The molybdenum cofactor carrier from Ruegeria confronts a binder with a chemically mixed surface. Aromatic and aliphatic side chains lie among glutamates, lysines and backbone polar groups, so covering the nonpolar parts risks cutting the polar ones off from water.

Target sequence: MKESVQKPFKIIAGGQTGVDMAALEFARDNGFPYGGWVPRGRTNEAGEIPNDFLGLKETHSADVIERTQLNVESGDATLIFVDGSKSPGTDQTAVFAKEMNKPCCVVDVSAGLDACAEQIGAWLATTNVGVLNIAGPRYSEAPDLGPLVTRILERTLTHSEP

The starting design is a helical minibinder of 81 residues: MLTEEEFERILERLRELFRKYAREAYEKGKDILYAGFQARKELLQEYPNLDFDEKMELYERHDEHVDKDYEREIRKARGEE

In silico complex, binder last:
């Protein structure tokens, strides 16, 4: 049985390869308002962030820590995808969310598509989210994670049937 | 939404808070990121209804002042006028 899930108003992410890009692509492709802070220079590990993502703004510095801080700060809540890979940037996102007392949901994709979607849906139903920050490992840290994130987000946010 | 006049008023307040927290950052051995975060946190307590796009615009406008305001406050705190 599918139930209505509380949808966020806007999805933001840091523009990094992997989870960030999967979130931005999902939002663009499914008609969610989107945006986020990216480092000055508009770069990620693959080079320049594609110009077709129009809702991104550059931070004051090229320091990725500044971009991560501003995205957690700018979101009402943070959703983090993990798969067990080592990811210092993802760890830093969780630290910022805790320090700022922002709601934060960490989803381990090994639980499977339906379990992840249920966890996120339940969390969103109890959290008043207008702007959702999404984070997780970069492509080089977890090459297979982006497509899974896309499928989980589609299952959670685009399927609302009786 | 905010008018240009409202943006300028709030920007001036953000610059004021940022200068305060730049001085505090020096005193505590913190950095420009600390100053920025504290200033924005207090600003949002005073202006709780700013939406995401308004905040992004405000912070982008503030970016033009950040380095000069920070360096000046640190120099003042060191006595380097």
């Amino acid at each position: 049985m599918k139930e209505s899930v509380q949808k966020p108003f806007k999805i933001i992410a840091g523009g990094q390869t992997g989870v960030d890009m999967a979130a931005l692509e999902f939002a663009r492709d499914n008609g969610f308002p989107y945006g986020g802070w990216v480092p000055r220079g508009r770069t990620n590990e693959a080079g320049e962030i594609p110009n077709d993502f129009l809702g991104l703004k550059e931070t004051h510095s090229a320091d990725v820590i500044e971009r991560t801080q501003l995205n957690v700060e700018s979101g009402d809540a943070t959703l983090i995808f993990v798969d067990g890979s080592k990811s210092p940037g993802t760890d830093q996102t969780a630290v910022f969310a805790k320090e700022m007392n922002k709601p934060c949901c960490v989803v381990d994709v090994s639980a499977g598509l339906d379990a992840c979607a249920e966890q996120i849906g339940a969390w969103l139903a109890t959290t008043n989210v207008g702007v959702l920050n999404i984070a997780g490992p970069r492509y080089s840290e977890a090459p297979d994670l982006g497509p899974l994130v896309t499928r989980i987000l589609e299952r959670t946010l685009t399927h609302s049937e009786p | 939404m905010l008018t240009e006049e409202e943006f300028e008023r709030i920007l001036e307040r953000l610059r004021e808070l940022f200068r305060k927290y730049a001085r505090e950052a020096y005193e505590k051995g913190k950095d420009i990121l600390y100053a920025g975060f504290q200033a924005r946190k207090e600003l949002l307590q005073e202006y709780p209804n700013l939406d995401f796009d308004e905040k992004m615009e405000l912070y982008e406008r503030h970016d033009e002042h950040v380095d000069k305001d920070y360096e000046r406050e640190i120099r003042k705190a060191r006595g380097e006028e």

Each variant is ranked against the baseline, meaning the best design up to that point. All structures and outcomes here reflect how a prediction model sees the interface, and none comes from an experiment.

The starting binder uses its second and third helices. From helix 2, Leu33, Phe37 and Arg40 meet a helical face of the target that includes Glu66, Leu70, Glu73 and Met100. Helix 3 runs from the target's Lys10 and Ile12 past Trp37 to His60.

The L33V mutation, in helix 2, ranks worse than the starting design. The binder's Leu33 rests against target Glu66, whereas the valine variant cannot be placed on the target with confidence. Valine is shorter and branches next to the backbone, which suits helices poorly, and either property could contribute.

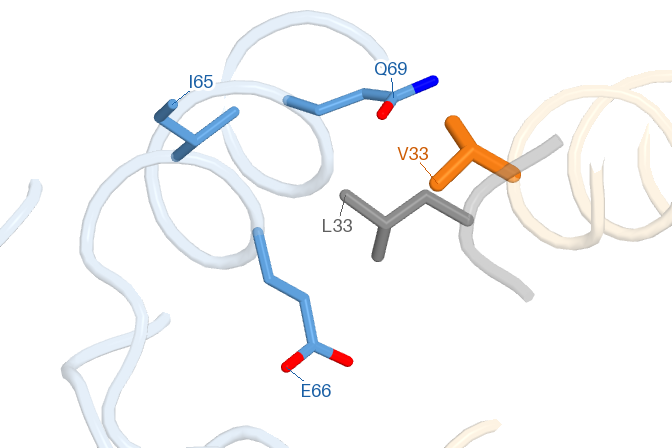
L33V is shown with target Ile65, Glu66 and Gln69, with the old side chain in gray, the new one in orange and the target's residues in blue. These views use one predicted model apiece and draw its polar contacts as dashes; the text counts only contacts that most of the models share.

M56N, in helix 3, is disfavored by the calculation. The binder's Met56 lies against target Trp37 and Lys57, and with asparagine no reliable arrangement of the complex emerges. A short polar amide is probably a poor substitute for a flexible nonpolar chain that can fit against an indole ring and the stem of a lysine.

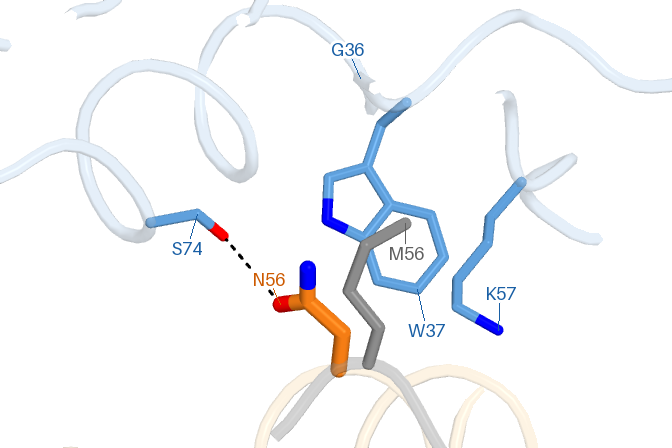
M56N is shown with target Gly36, Trp37, Lys57 and Ser74.

The L33N variant ranks about level with the baseline. Asparagine gives up leucine's contact with target Glu66 and only grazes Gln69, while the binder's Asp67 stops packing against target His60. This tolerance suggests that the leucine contact contributes little, and that lost reach alone does not explain the valine result. Leucine stays.

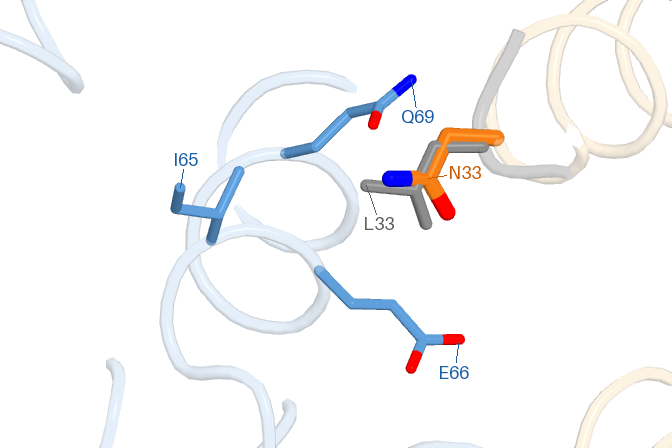
L33N appears beside target Ile65, Glu66 and Gln69.

G79E, in the loop at the binder's C-terminal end, leaves the ranking essentially unchanged. Neither glycine nor glutamate makes a persistent contact with the target, so the added charge presumably sits in solvent. The mutation is not kept.

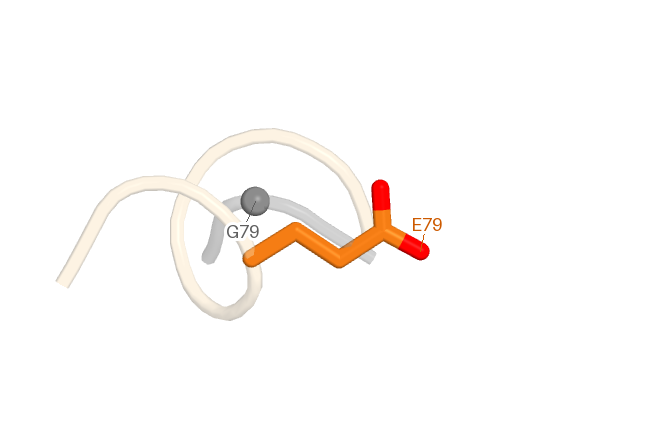
G79E is shown with no target residue near enough to draw.

The calculation is largely indifferent to L33K. Lysine lies against target Glu66 as leucine does, but forms no salt bridge despite the opposite charges, and the binder's Arg40 loses its packing against target Glu73. The hydrocarbon part of lysine may simply stand in for leucine. The starting design remains the baseline.

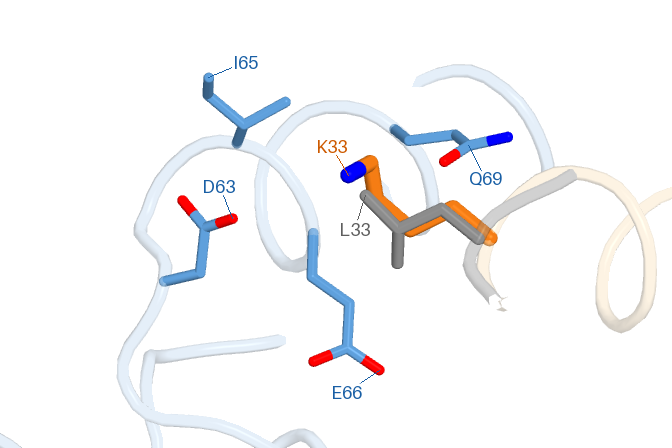
L33K is drawn with target Asp63, Ile65, Glu66 and Gln69.

F52Y, in helix 3, is predicted to improve binding. The binder's Phe52 sits among target Lys10, Ile12, Ser74 and Val131, a patch built mostly from strands. Tyrosine preserves these contacts and adds a hydrogen bond to the backbone of target Gly36. The likely benefit is that its hydroxyl finds a polar partner while the ring keeps its seat. This variant becomes the baseline.

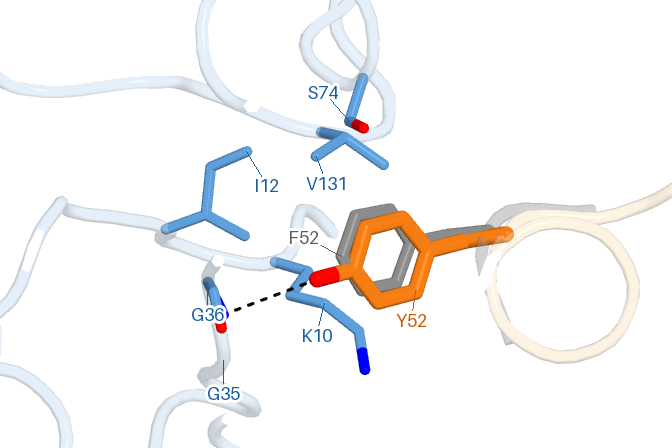
F52Y is shown among target Lys10, Ile12, Gly35, Gly36, Ser74 and Val131.

Y59F, two turns along the same helix, ranks better and is carried forward with F52Y. The binder's Tyr59 contacts target Trp37, and phenylalanine reaches Leu70 as well. Helix 2 also gains contacts, with Leu33 meeting target Asp63 and Phe37 meeting target Gln69 and Phe96. Removing the hydroxyl plausibly lets the ring settle against nonpolar neighbors and adjusts the fit of the whole binder. The value of a tyrosine hydroxyl thus seems to depend on whether a partner awaits it.

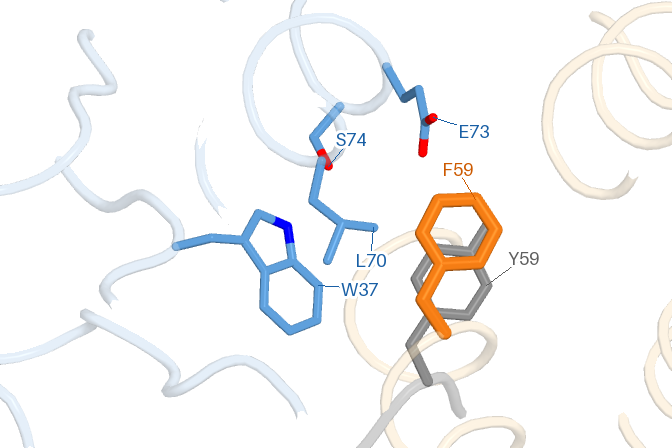
Y59F appears with target Trp37, Leu70, Glu73 and Ser74.

The charge reversal K41E, in helix 2, is strongly disfavored. In the baseline, the binder's Lys41 leans on target Met100, but the variant yields no dependable model of the complex. Glutamate offers less hydrocarbon for packing and would bring negative charge near target Glu99, so repulsion is a reasonable, though unconfirmed, explanation.

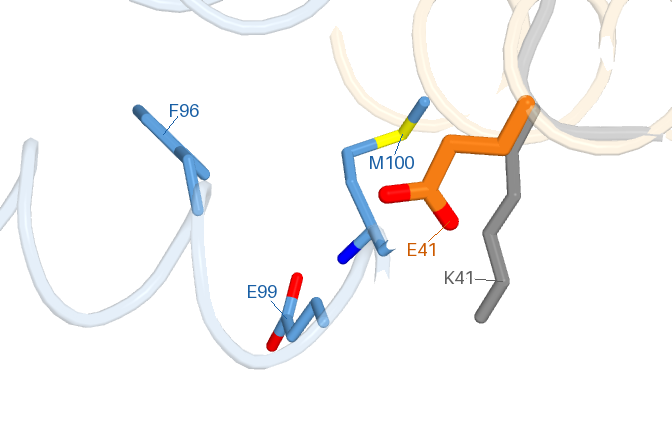
K41E is overlaid on the earlier design's pose, with target Phe96, Glu99 and Met100.

With F37V, the design ranks far worse. The binder's Phe37 spans Gln69 and Glu73 on one target helix and Phe96, Glu99 and Met100 on another. With valine, the position of the binder becomes uncertain. Such a small side chain probably cannot bridge these helices as the broad aromatic ring does.

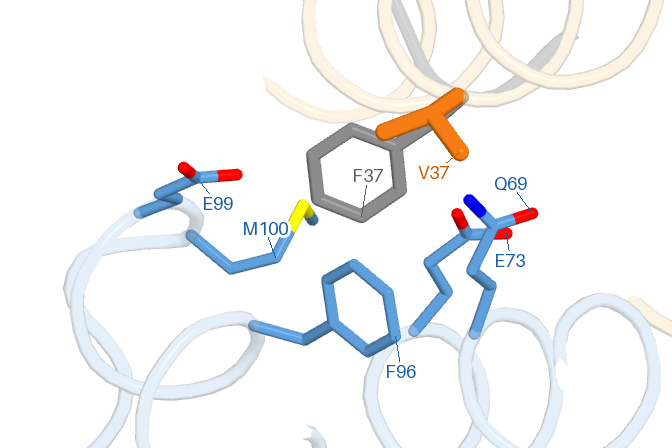
F37V is overlaid on the earlier design's pose, with target Gln69, Glu73, Phe96, Glu99 and Met100.

L33M is predicted to impair binding. In the current baseline, the binder's Leu33 touches target Asp63, Ile65 and Glu66, and methionine touches the same residues. The contacts therefore do not explain the result, and leucine is retained.

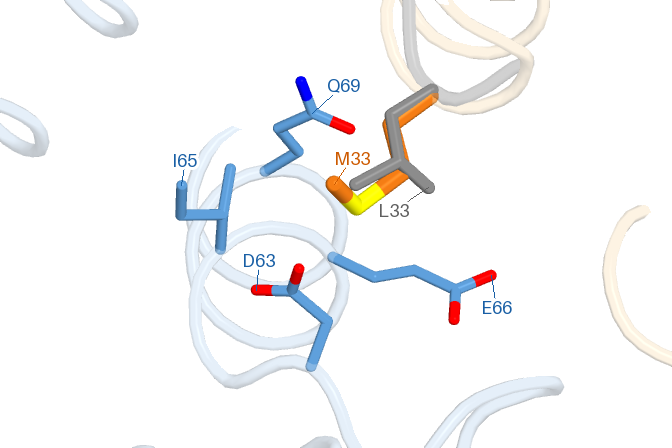
L33M is shown beside target Asp63, Ile65, Glu66 and Gln69.

D63F, in the binder's helix 3, ranks far better. The original aspartate contacts target His60 but sits close to the like charge of target Glu66. Phenylalanine keeps the His60 contact and extends across target Trp37, Thr59 and Leu70, while the binder's Asp67 picks up packing against His60. The mutation probably both relieves repulsion and covers nonpolar surface next to the binder's Phe59, one helical turn away. It joins F52Y and Y59F in the baseline.

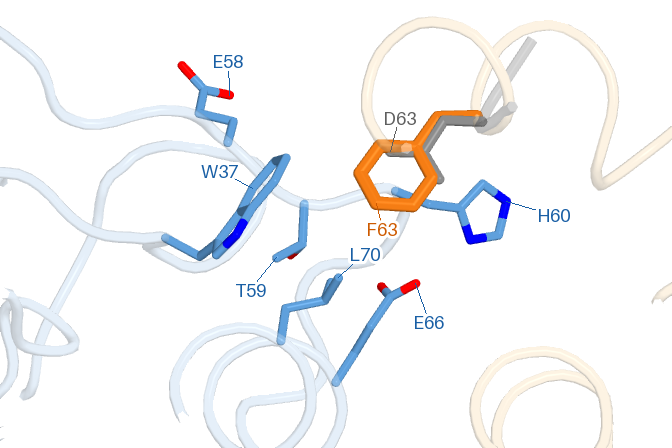
D63F is drawn with target Trp37, Glu58, Thr59, His60, Glu66 and Leu70.

At the same position, F63S is disfavored by the calculation. Serine only brushes target His60 and loses the ring's contacts with Trp37, Thr59 and Leu70. Because serine is also uncharged, the comparison suggests that phenylalanine contributes through its packing, beyond any benefit from removing the aspartate's charge.

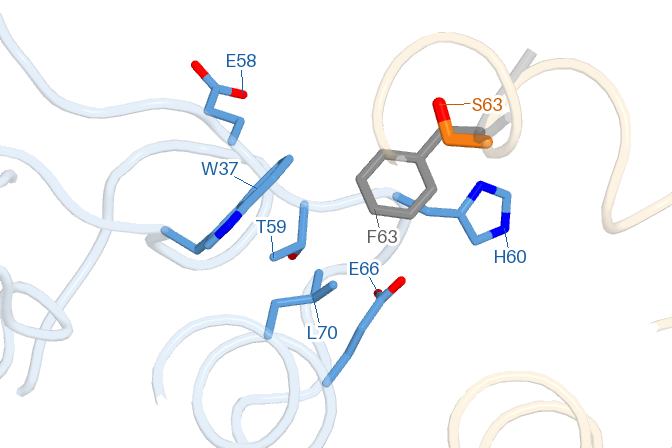
F63S is drawn with target Trp37, Glu58, Thr59, His60, Glu66 and Leu70.

The reversion Y52F ranks worse than the baseline. The ring still sits among target Lys10, Ile12, Ser74 and Val131, but the hydrogen bond to the Gly36 backbone disappears. In helix 2, Leu33 loses target Asp63, and Phe37 loses target Phe96 and Glu99. A salt bridge gained between the binder's Asp53 and target Lys10 apparently does not compensate. The hydroxyl is thus favored in this background as well as in the starting one.

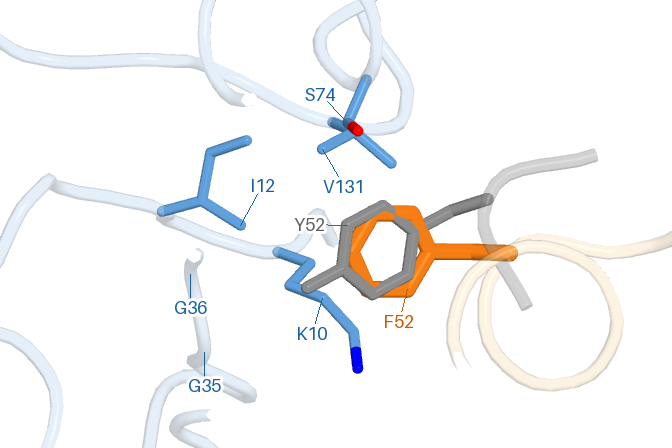
Y52F is shown among target Lys10, Ile12, Gly35, Gly36, Ser74 and Val131.

The calculation disfavors K55R, in helix 3. The binder's Lys55 hydrogen-bonds to the backbone of target Glu73 and Ser74 and rests against Ser74, despite the nearby positive charge of target Lys102. Arginine retains only the bond to Ser74. Elsewhere, the binder's Asp53 gains a salt bridge to target Lys10 and its Met56 meets target Gly36, but helix 2 loses contact with target Asp63, Phe96 and Glu99. Lysine's compact ammonium group may fit this backbone site better than a broad, flat guanidinium of equal charge.

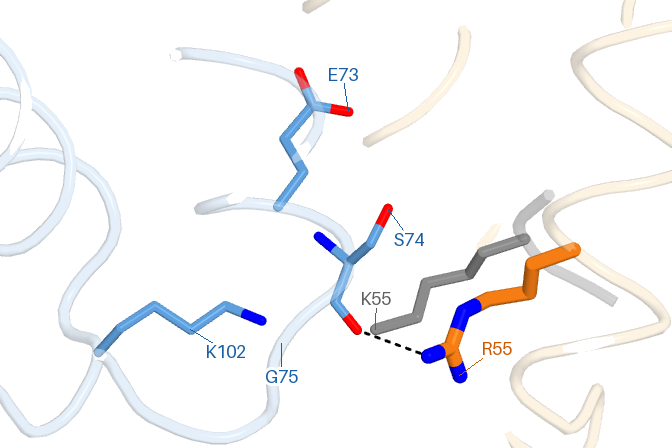
K55R appears with target Glu73, Ser74, Gly75 and Lys102.

F37W is predicted to impair binding severely. Although larger than phenylalanine, tryptophan touches only target Gln69 and Met100, giving up Glu73, Phe96 and Glu99. The binder's Lys41 also parts from target Met100. The fused rings seem unable to lie across the target helices in the same way, so added bulk buys no added contact.

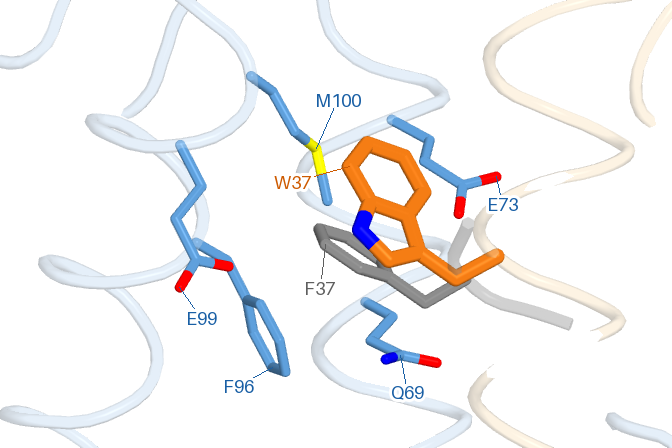
F37W is shown with target Gln69, Glu73, Phe96, Glu99 and Met100.

The F37L variant ranks far below the baseline. Leucine keeps only target Gln69 and Met100 from the phenylalanine's contacts, and the losses spread: binder Leu33 leaves target Asp63, binder Lys41 leaves target Met100, and binder Lys55 loses its bond to the target's Glu73 backbone. Together with valine and tryptophan, this suggests that the site selects for phenylalanine's size and flat shape, and that hydrophobicity alone is insufficient.

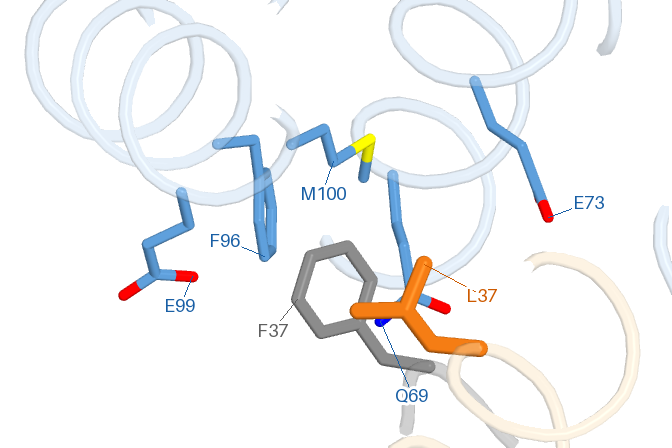
F37L is shown with target Gln69, Glu73, Phe96, Glu99 and Met100.

Y52K is strongly disfavored by the calculation. The binder's Tyr52 combines packing on the strand patch with its bond to target Gly36, whereas the lysine variant has no trustworthy placement. Lysine removes the ring and would put a positive charge near target Lys10 and the nonpolar Ile12 and Val131. This may explain why it costs more than removing the hydroxyl alone.

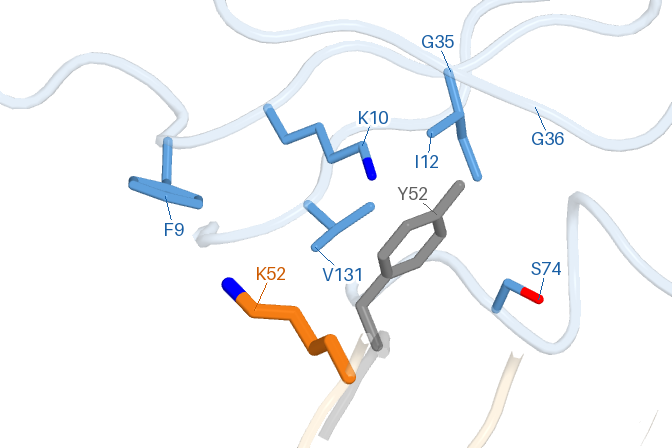
Y52K is shown among target Phe9, Lys10, Ile12, Gly35, Gly36, Ser74 and Val131.

The best design of the series carries F52Y, Y59F and D63F. It ranks far better than the starting design, and its interface is predicted with confidence.

Final sequence: MLTEEEFERILERLRELFRKYAREAYEKGKDILYAGFQARKELLQEYPNLDYDEKMELFERHFEHVDKDYEREIRKARGEE

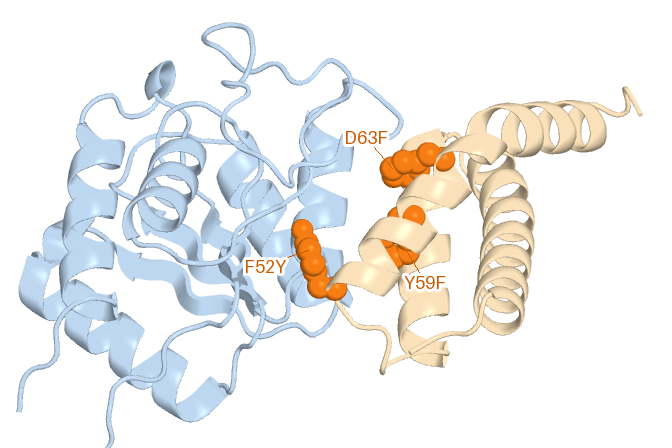
The final complex is shown with the target in pale blue, the binder in pale orange and the side chains changed by F52Y, Y59F and D63F as orange spheres.

Against this target, the predictions favor aromatic side chains matched to their surroundings. On binder helix 2, position 37 calls for phenylalanine, reaching from target Gln69 and Glu73 to Phe96 and Met100. On helix 3, position 52 prefers tyrosine, which covers target Ile12 and Val131 while bonding to the Gly36 backbone. Phenylalanines at binder positions 59 and 63 share target Trp37 and Leu70, with the binder's Met56 alongside.

Polar contacts border these rings. The calculation prefers lysine to arginine at binder position 55, and lysine to glutamate at 41. The modelled interface also pairs binder Arg40 with target Glu73, binder Glu60 with target Lys57, and binder Asp67 with target His60, although no variant tests these directly. Binder position 33 accepts leucine, asparagine or lysine in the starting background, while valine and methionine rank worse where tried.

The predictions weigh most heavily against a smaller or bulkier residue at binder position 37, lysine at 52, and an acidic residue at 41 or 63, where target glutamates lie nearby. They also disfavor short polar side chains at 56 and 63, where a larger nonpolar group can cover the target's Trp37.